# Reading an antibody interface on an Acinetobacter DUF551 protein

Our target is a DUF551 domain-containing protein from Acinetobacter: MAEWISVKDELPNSDDPVLIKTSRNKIYSAYLDLEHVYEDDSVWKRTWLSNLNSAEIANYLDECEEIIQWSSMPK

Our starting binder is an antibody Fv: VH: EVQLVQSGAEVKKPGASVKVSCKASGYTFTNHFMYWVRQAPGQGLEWIGEIDPEDGKTNFNEKFKSRATLTVDTSTSTAYLELSSLRSEDTAVYYCARLLKYGYWGQGTLVTVSS VL: DIQMTQSPSSLSASVGDRVTITCKASQNVDTRLAWFQQKPGKAPKGLIRSAKYLQSGVPSRFSGSGSGTDFTLTISSLQPEDFATYYCQQSYSLVKTFGQGTKVEIK

Folding the sequences together gives this model.
């Protein structure tokens, strides 16, 4: 049903609500915030934020824990 | 909890400069742009510019590019807007904001420029 | 720069009314459009990101739609706390711009 996509293969569209899975198999409701850094689109700021309160997902993670996969929200 | 706390109100004469501070807490300061927006009395919102605290890179509304300077001090998690050559039309409330679209805004700093 | 034009500039409405505000961009901004609410003497508050996604804590009576150049904010049943000024803002270009605002007043 849900298809998990590796963050190394593909990132979701900016601001689209998604589910994310961490290296410790935790799941969060989140979105990716992307901002242009330079006019030529060469660098982007990327931050995973909670859909619940826009807090940084990193605040909930252990020291070595990483976000590894994402999936589209179920319909 | 994300908080942006701005410096107090300023009264300036035409031709002077003003420097507004914005102290951030509750998030990783270097991960997010700091945006600056102003609002003249009874008027709408006007984007001034933005700074990336990670490397100091800025982007500006062309209207302000020659007079505005944006800086950060990462050791104190504080952003600064300096606006020079002040005119009466620069009278406004100046806001700092993180992630404009999500509503993390400072309380505003009133700058009054009187002749 | 991308110009954002809101319509109407102001409106009068009663509690319970359906309110529709439009925002038109001078060129394509895809879905990188946000809506803000501002009450007098307060900083703006984010309502909607990416044209249609409600921010946390925003009541479901608010909705957004559109892509490209034409966008709409709808309040399905106006409440007393909704009397405020509303702004759209594009973040598609490096230079961000706001609409001129729409003031929603009590009738």
């Amino acid at each position: 049903m849900a298809e998990w996509i590796s963050v190394k293969d593909e990132l979701p569209n900016s601001d689209d609500p998604v589910l994310i899975k961490t290296s410790r198999n935790k799941i969060y409701s989140a979105y990716l915030d992307l901002e242009h850094v330079y006019e030529d689109d060469s660098v982007w700021k990327r931050t995973w934020l909670s859909n619940l309160n826009s807090a940084e997902i990193a605040n909930y993670l252990d020291e070595c824990e990483e976000i590894i996969q994402w999936s589209s929200m179920p319909k | 909890e994300v908080q942006l706390v701005q410096s107090g109100a300023e009264v300036k004469k035409p031709g002077a400069s003003v420097k507004v501070s914005c102290k951030a807490s509750g998030y990783t300061f270097t991960n997010h742009f700091m945006y600056w927006v102003r609002q003249a009395p009874g008027q709408g919102l006007e984007w001034i510019g933005e700074i990336d605290p990670e490397d100091g890179k800025t982007n500006f509304n062309e209207k302000f590019k020659s007079r505005a300077t944006l800086t950060v001090d990462t050791s104190t998690s504080t952003a600064y807007l300096e606006l020079s050559s002040l005119r009466s039309e620069d009278t406004a409330v100046y806001y700092c904001a993180r992630l404009l679209k999500y509503g993390y805004w400072g309380q505003g700093t009133l700058v009054t420029v009187s002749s | 720069d991308i110009q954002m034009t809101q319509s109407p500039s102001s409106l009068s409405a009663s509690v319970g009314d359906r309110v529709t505000i439009t925002c038109k961009a001078s060129q394509n901004v895809d879905t990188r459009l946000a809506w803000f609410q501002q009450k007098p003497g307060k900083a703006p508050k984010g309502l909607i990101r990416s044209a249609k996604y409600l921010q946390s804590g925003v009541p479901s009576r608010f909705s957004g739609s559109g892509s490209g150049t034409d966008f709409t904010l709808t309040i399905s049943s106006l409440q007393p706390e909704d009397f405020a000024t509303y702004y759209c803002q594009q973040s598609y270009s490096l230079v961000k711009t706001f609409g001129q605002g729409t003031k929603v007043e009590i009738k």

The site spans target strand residues such as Y31, D33, E35, K45 and T47, and loops around D15, Y38 and S54. Binder residues are marked HC or LC, for heavy or light chain, and numbered sequentially along each chain. Every structure and binding outcome here is computed, with nothing measured. Each variant is compared with the parent sequence, the best design so far.

## The heavy-chain loops and the target's strands

We begin with HC L99->P in CDR-H3, where leucine rests against target L49. Predicted affinity is essentially unchanged, so the parent stays. Proline makes no lasting contact, and the hydrogen bond from HC Y35 to target E35 disappears. Neither interaction seems essential.

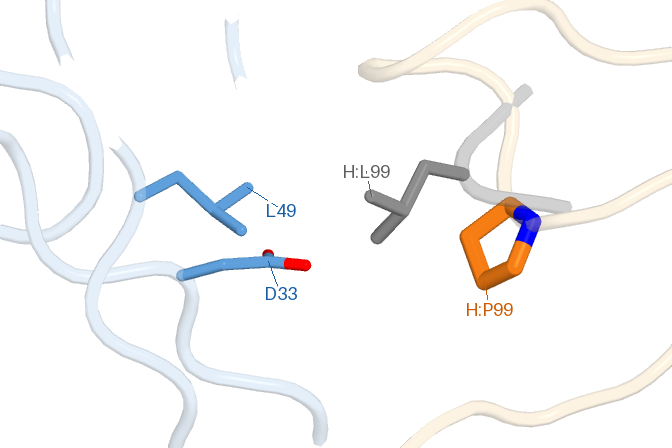
HC L99->P beside target D33 and L49, with the old side chain gray, the new one orange and the target's residues blue. The close-ups each come from a single predicted structure, whose polar contacts are dashed; the text goes by what most predictions agree on, which may be fewer bonds.

Now take HC Y35->N, replacing that same tyrosine. The predicted effect is negative, and we discard it. The complex cannot be placed reliably. Since losing the bond to target E35 was just tolerated, the ring may matter for supporting the neighboring loops.

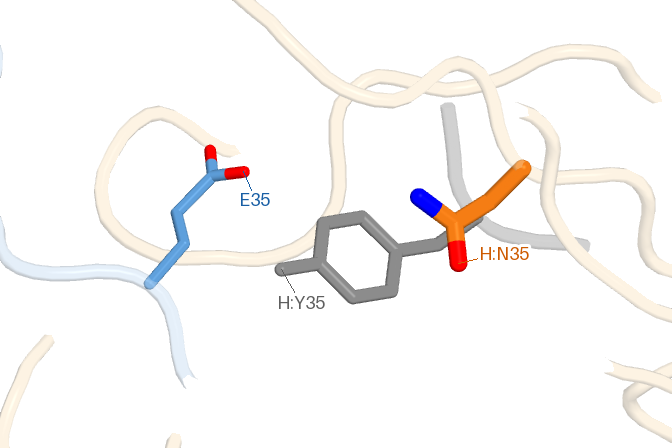
HC Y35->N beside target E35.

Next come HC Y102->R and LC S56->N. The tyrosine hydrogen-bonds to target D15 and D33 and lies against Y31 and L49; the serine bonds to the backbone of target L52. This variant is inferior by the score and is dropped. Its binding geometry is uncertain, and either mutation could be responsible.

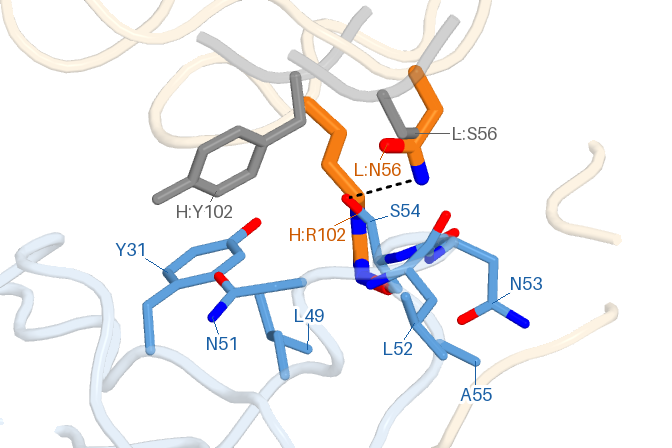
HC Y102->R and LC S56->N with target Y31, L49 and N51 through A55.

HC D55->Y changes a CDR-H2 residue with no persistent target contact. Predicted affinity is higher, and this becomes the parent sequence. The ring meets target V43, while HC D52 and K57 gain packing against target V37. Plausibly, it helps to cover nonpolar surface and remove a negative charge facing an acidic target.

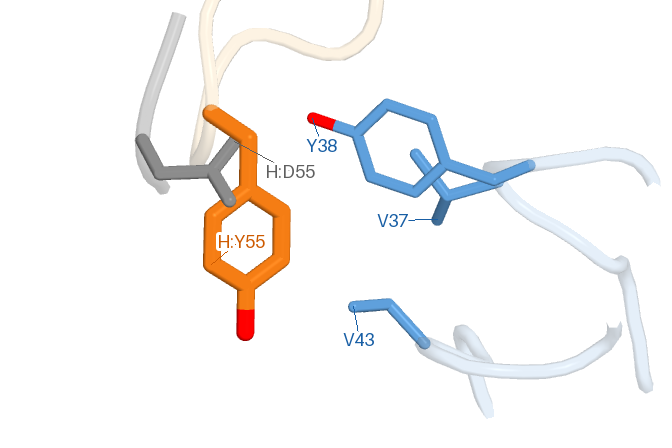
HC D55->Y with target V37, Y38 and V43.

## Across both chains

Consider HC E54->L, HC Y102->E and LC Y53->F together. HC E54 forms a salt bridge with target K45, and HC Y102 now leans on target N53 and S54. LC Y53 touches target D15 through P17 and hydrogen-bonds to D16. The combination is predicted to destabilize the complex severely, so we leave it. No dependable pose emerges. Deleting two polar partners while adding a carboxylate could explain this.

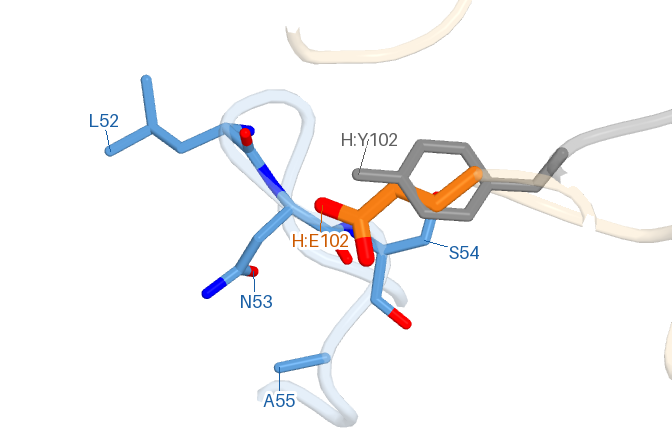
HC Y102->E, overlaid on the parent's pose, with target L52 through A55.

What about HC F33->L with HC K101->S? The phenylalanine sits against target E35, V37 and K45, and the lysine forms salt bridges with target D15 and D33. The predicted effect is neutral, and the parent stands. Leucine keeps the same neighbors, while serine's backbone bonds to target Y31. New hydrogen bonds, from HC N31, D52 and N59 to target T47, Y38 and V37 respectively, may offset the lost charge pairs.

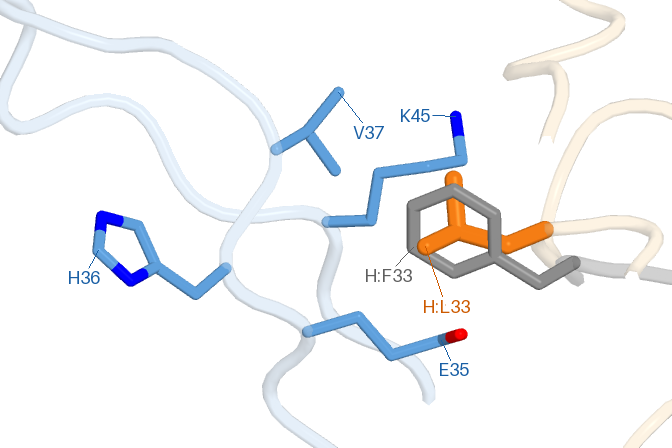
HC F33->L with target E35, H36, V37 and K45.

The next variant pairs HC N31->E with LC R49->H. The asparagine hydrogen-bonds to target E56. The arginine, a framework residue, touches target Y31 and bonds to N51 and the D15 backbone. Predicted affinity is much lower, and we keep neither. There is no trustworthy pose, but both changes are suspect: glutamate could repel target E56, and histidine lacks arginine's reach and dependable charge.

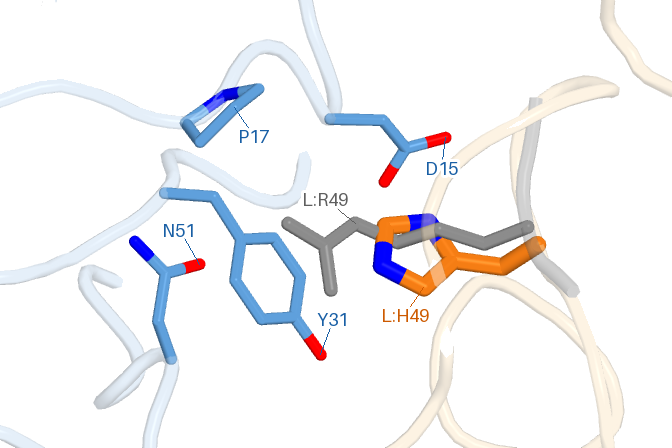
LC R49->H, overlaid on the parent's pose, with target D15, P17, Y31 and N51.

## Around CDR-H1 and the charged contacts

Now we make HC T28->M, N31->L and H32->W. All three original residues hydrogen-bond to target E56, and the histidine also touches target T47. The result is far inferior by the score and is set aside. Its placement is unresolved. Most likely, three larger, greasier side chains suit a carboxylate poorly.

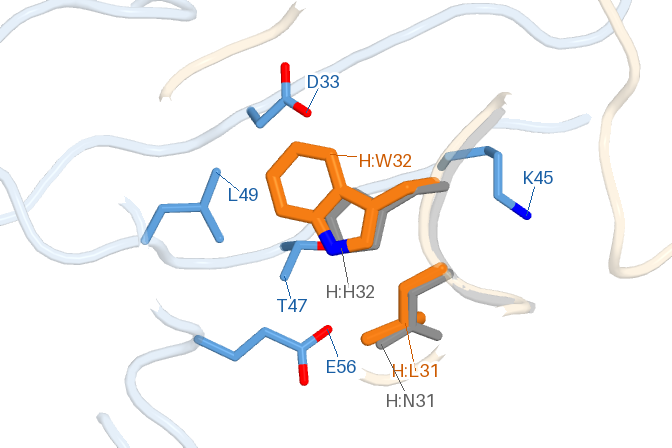
HC H32->W and N31->L, overlaid on the parent's pose, with target D33, K45, T47, L49 and E56.

HC E54->G, K57->Y and K101->Y replace three charged residues. E54 pairs with target K45, K57 lies along target V37 and Y38, and K101 pairs with target D15 and D33. The predicted effect is strongly negative; the parent remains. Without a credible pose we can only suspect the lost salt bridges, noting that both poorly predicted variants lacking HC E54 carry other mutations too.

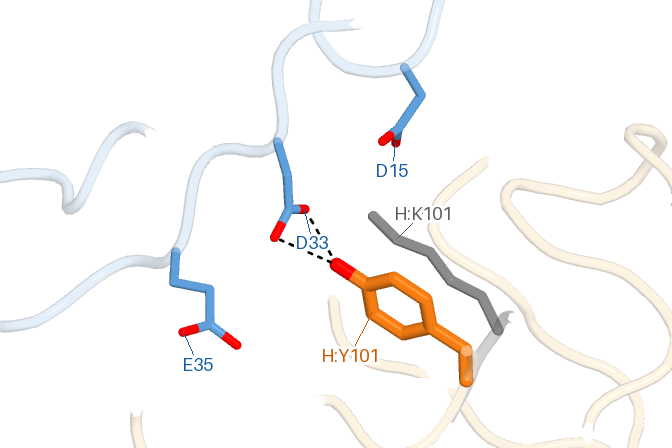
HC K101->Y with target D15, D33 and E35.

Here is HC K101->S alone, again replacing the partner of target D15 and D33. It is predicted to destabilize the complex and is not kept. Serine hydrogen-bonds to D33 and LC R49 gains a salt bridge to D15, but HC R98 and Y104 lose target S54. Comparing this with the earlier pair suggests that HC L33 compensates for the serine.

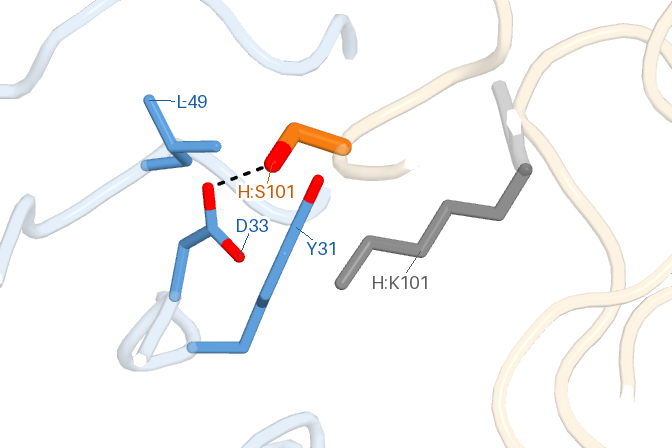
HC K101->S with target Y31, D33 and L49, the parent overlaid on the variant's pose.

## Around CDR-H3 and CDR-L3

We now combine HC F33->L, HC L99->P and LC S91->D. The phenylalanine contacts target E35, V37 and K45, the leucine contacts target L49, and the serine has no regular partner. This variant is superior by the score, and all three mutations go forward. HC L33 keeps the packing and adds a backbone hydrogen bond to target E35. HC P99 only grazes target E35, as LC D91 does target H36. HC K57 gains a salt bridge to target E39, although HC Y55 leaves target V43. The interface seems to resettle, and no single mutation can take the credit.

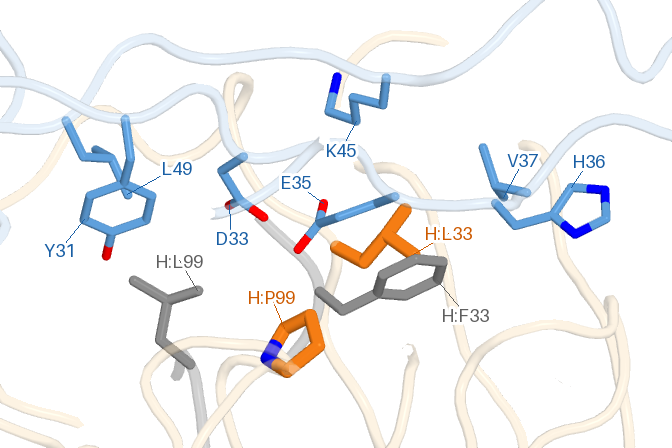
HC F33->L and L99->P with target Y31, D33, E35, H36, V37, K45 and L49.

On this parent, we try HC K101->S with LC V95->P. The lysine now only brushes target D33, and the valine has no stable target contact. Predicted affinity is far lower, so both are dropped. Serine skims target D15 and Y31, and proline finds no partner. HC D52, K57 and N59 lose polar contacts to target V37 through E39, perhaps because proline reshapes nearby CDR-L3.

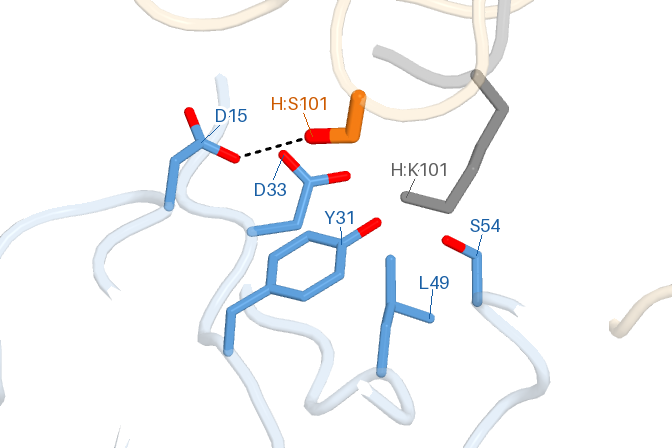
HC K101->S with target D15, Y31, D33, L49 and S54.

Take HC K101->S and LC V95->P again, adding HC Y102->V, where the tyrosine now has no consistent contact. The predicted effect is negative, and the parent holds. Serine bonds to target D33, and the new valine lightly touches target Y31, L49 and S54. LC Y92 loses its backbone bond to target H36. The milder penalty suggests that HC V102 helps.

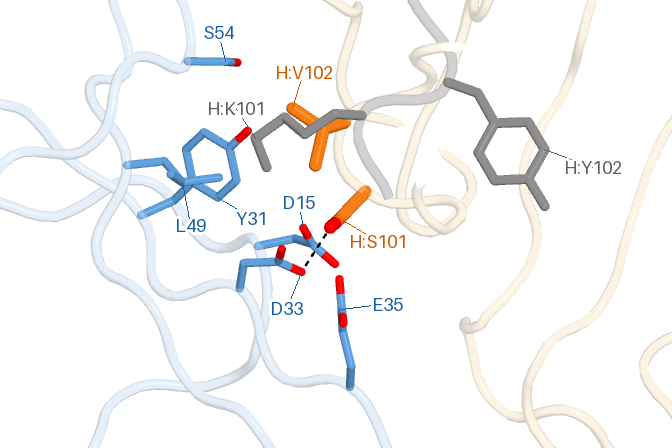
HC K101->S and Y102->V with target D15, Y31, D33, E35, L49 and S54, the parent overlaid on the variant's pose.

Now make only HC K101->S and Y102->V, replacing the same two loosely engaged residues. The pair is predicted to stabilize the complex greatly and becomes the parent sequence. Serine settles against target Y31, and valine against target S54. HC H32 gains a hydrogen bond to target D33 and packing on L49, so a slimmer CDR-H3 may let CDR-H1 seat more closely. Only LC V95->P separates this from the previous variant, which pins that penalty on the proline.

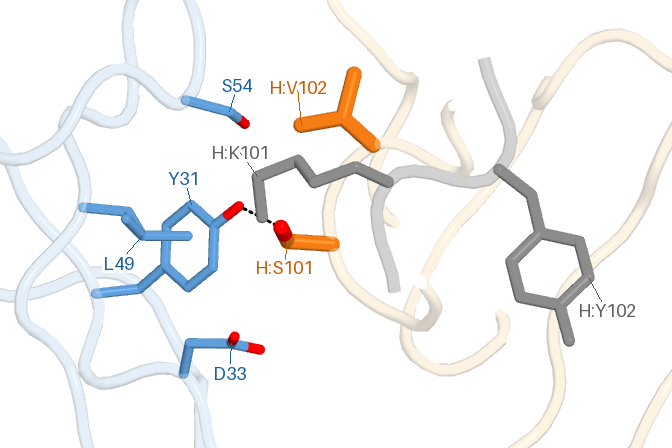
HC K101->S and Y102->V with target Y31, D33, L49 and S54.

## CDR-H1 beside target T47

HC N31->Q lengthens a residue that hydrogen-bonds to target E56, packs against target T47 and bonds to it through the backbone. Predicted affinity is lower, so asparagine stays. Only the backbone bond survives, and HC H32 loses target D33 and L49. The extra methylene probably misplaces the amide.

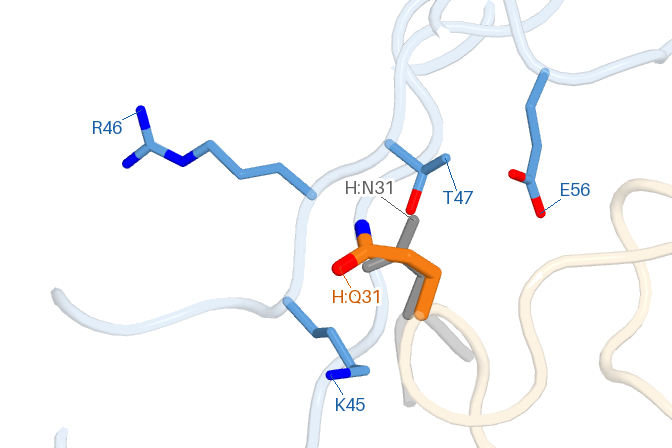
HC N31->Q with target K45, R46, T47 and E56.

## The whole interface

The best design carries HC F33->L, D55->Y, L99->P, K101->S and Y102->V, plus LC S91->D. It is far superior to the start by the score, with a confidently predicted interface.

Its sequence is: VH: EVQLVQSGAEVKKPGASVKVSCKASGYTFTNHLMYWVRQAPGQGLEWIGEIDPEYGKTNFNEKFKSRATLTVDTSTSTAYLELSSLRSEDTAVYYCARPLSVGYWGQGTLVTVSS VL: DIQMTQSPSSLSASVGDRVTITCKASQNVDTRLAWFQQKPGKAPKGLIRSAKYLQSGVPSRFSGSGSGTDFTLTISSLQPEDFATYYCQQDYSLVKTFGQGTKVEIK

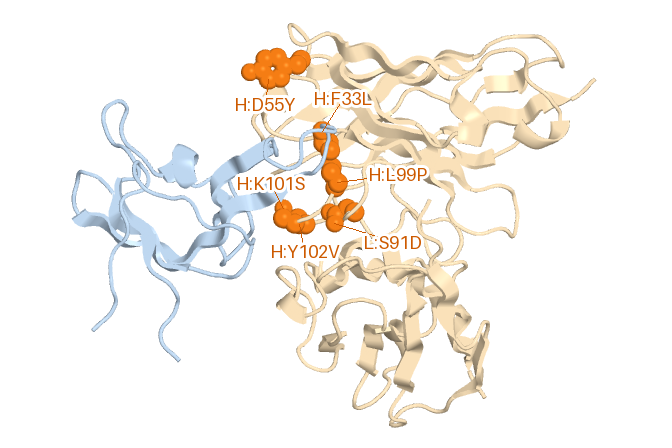
The final complex, with the target pale blue, the binder pale orange and side chains that differ from the start as orange spheres.

So what does this target want? The predictions favor compact hydrogen-bond donors at HC T28, N31 and H32 around target E56, and leucine at HC 33 against target E35, V37 and K45. They retain complementary charges: HC D52 and E54 for target K45, HC K57 for target E39, and LC R49 for target D15. LC Y53 supplies a ring and hydroxyl for target D16 and P17, while LC L94 covers target H36 through E39.

The predictions also favor tyrosine at HC 35 and 55. Small residues at HC 101 and 102 are favored together, once the lysine's salt bridges have faded. Avoid proline at LC 95, glutamine at HC 31, and stripping several polar contacts at once.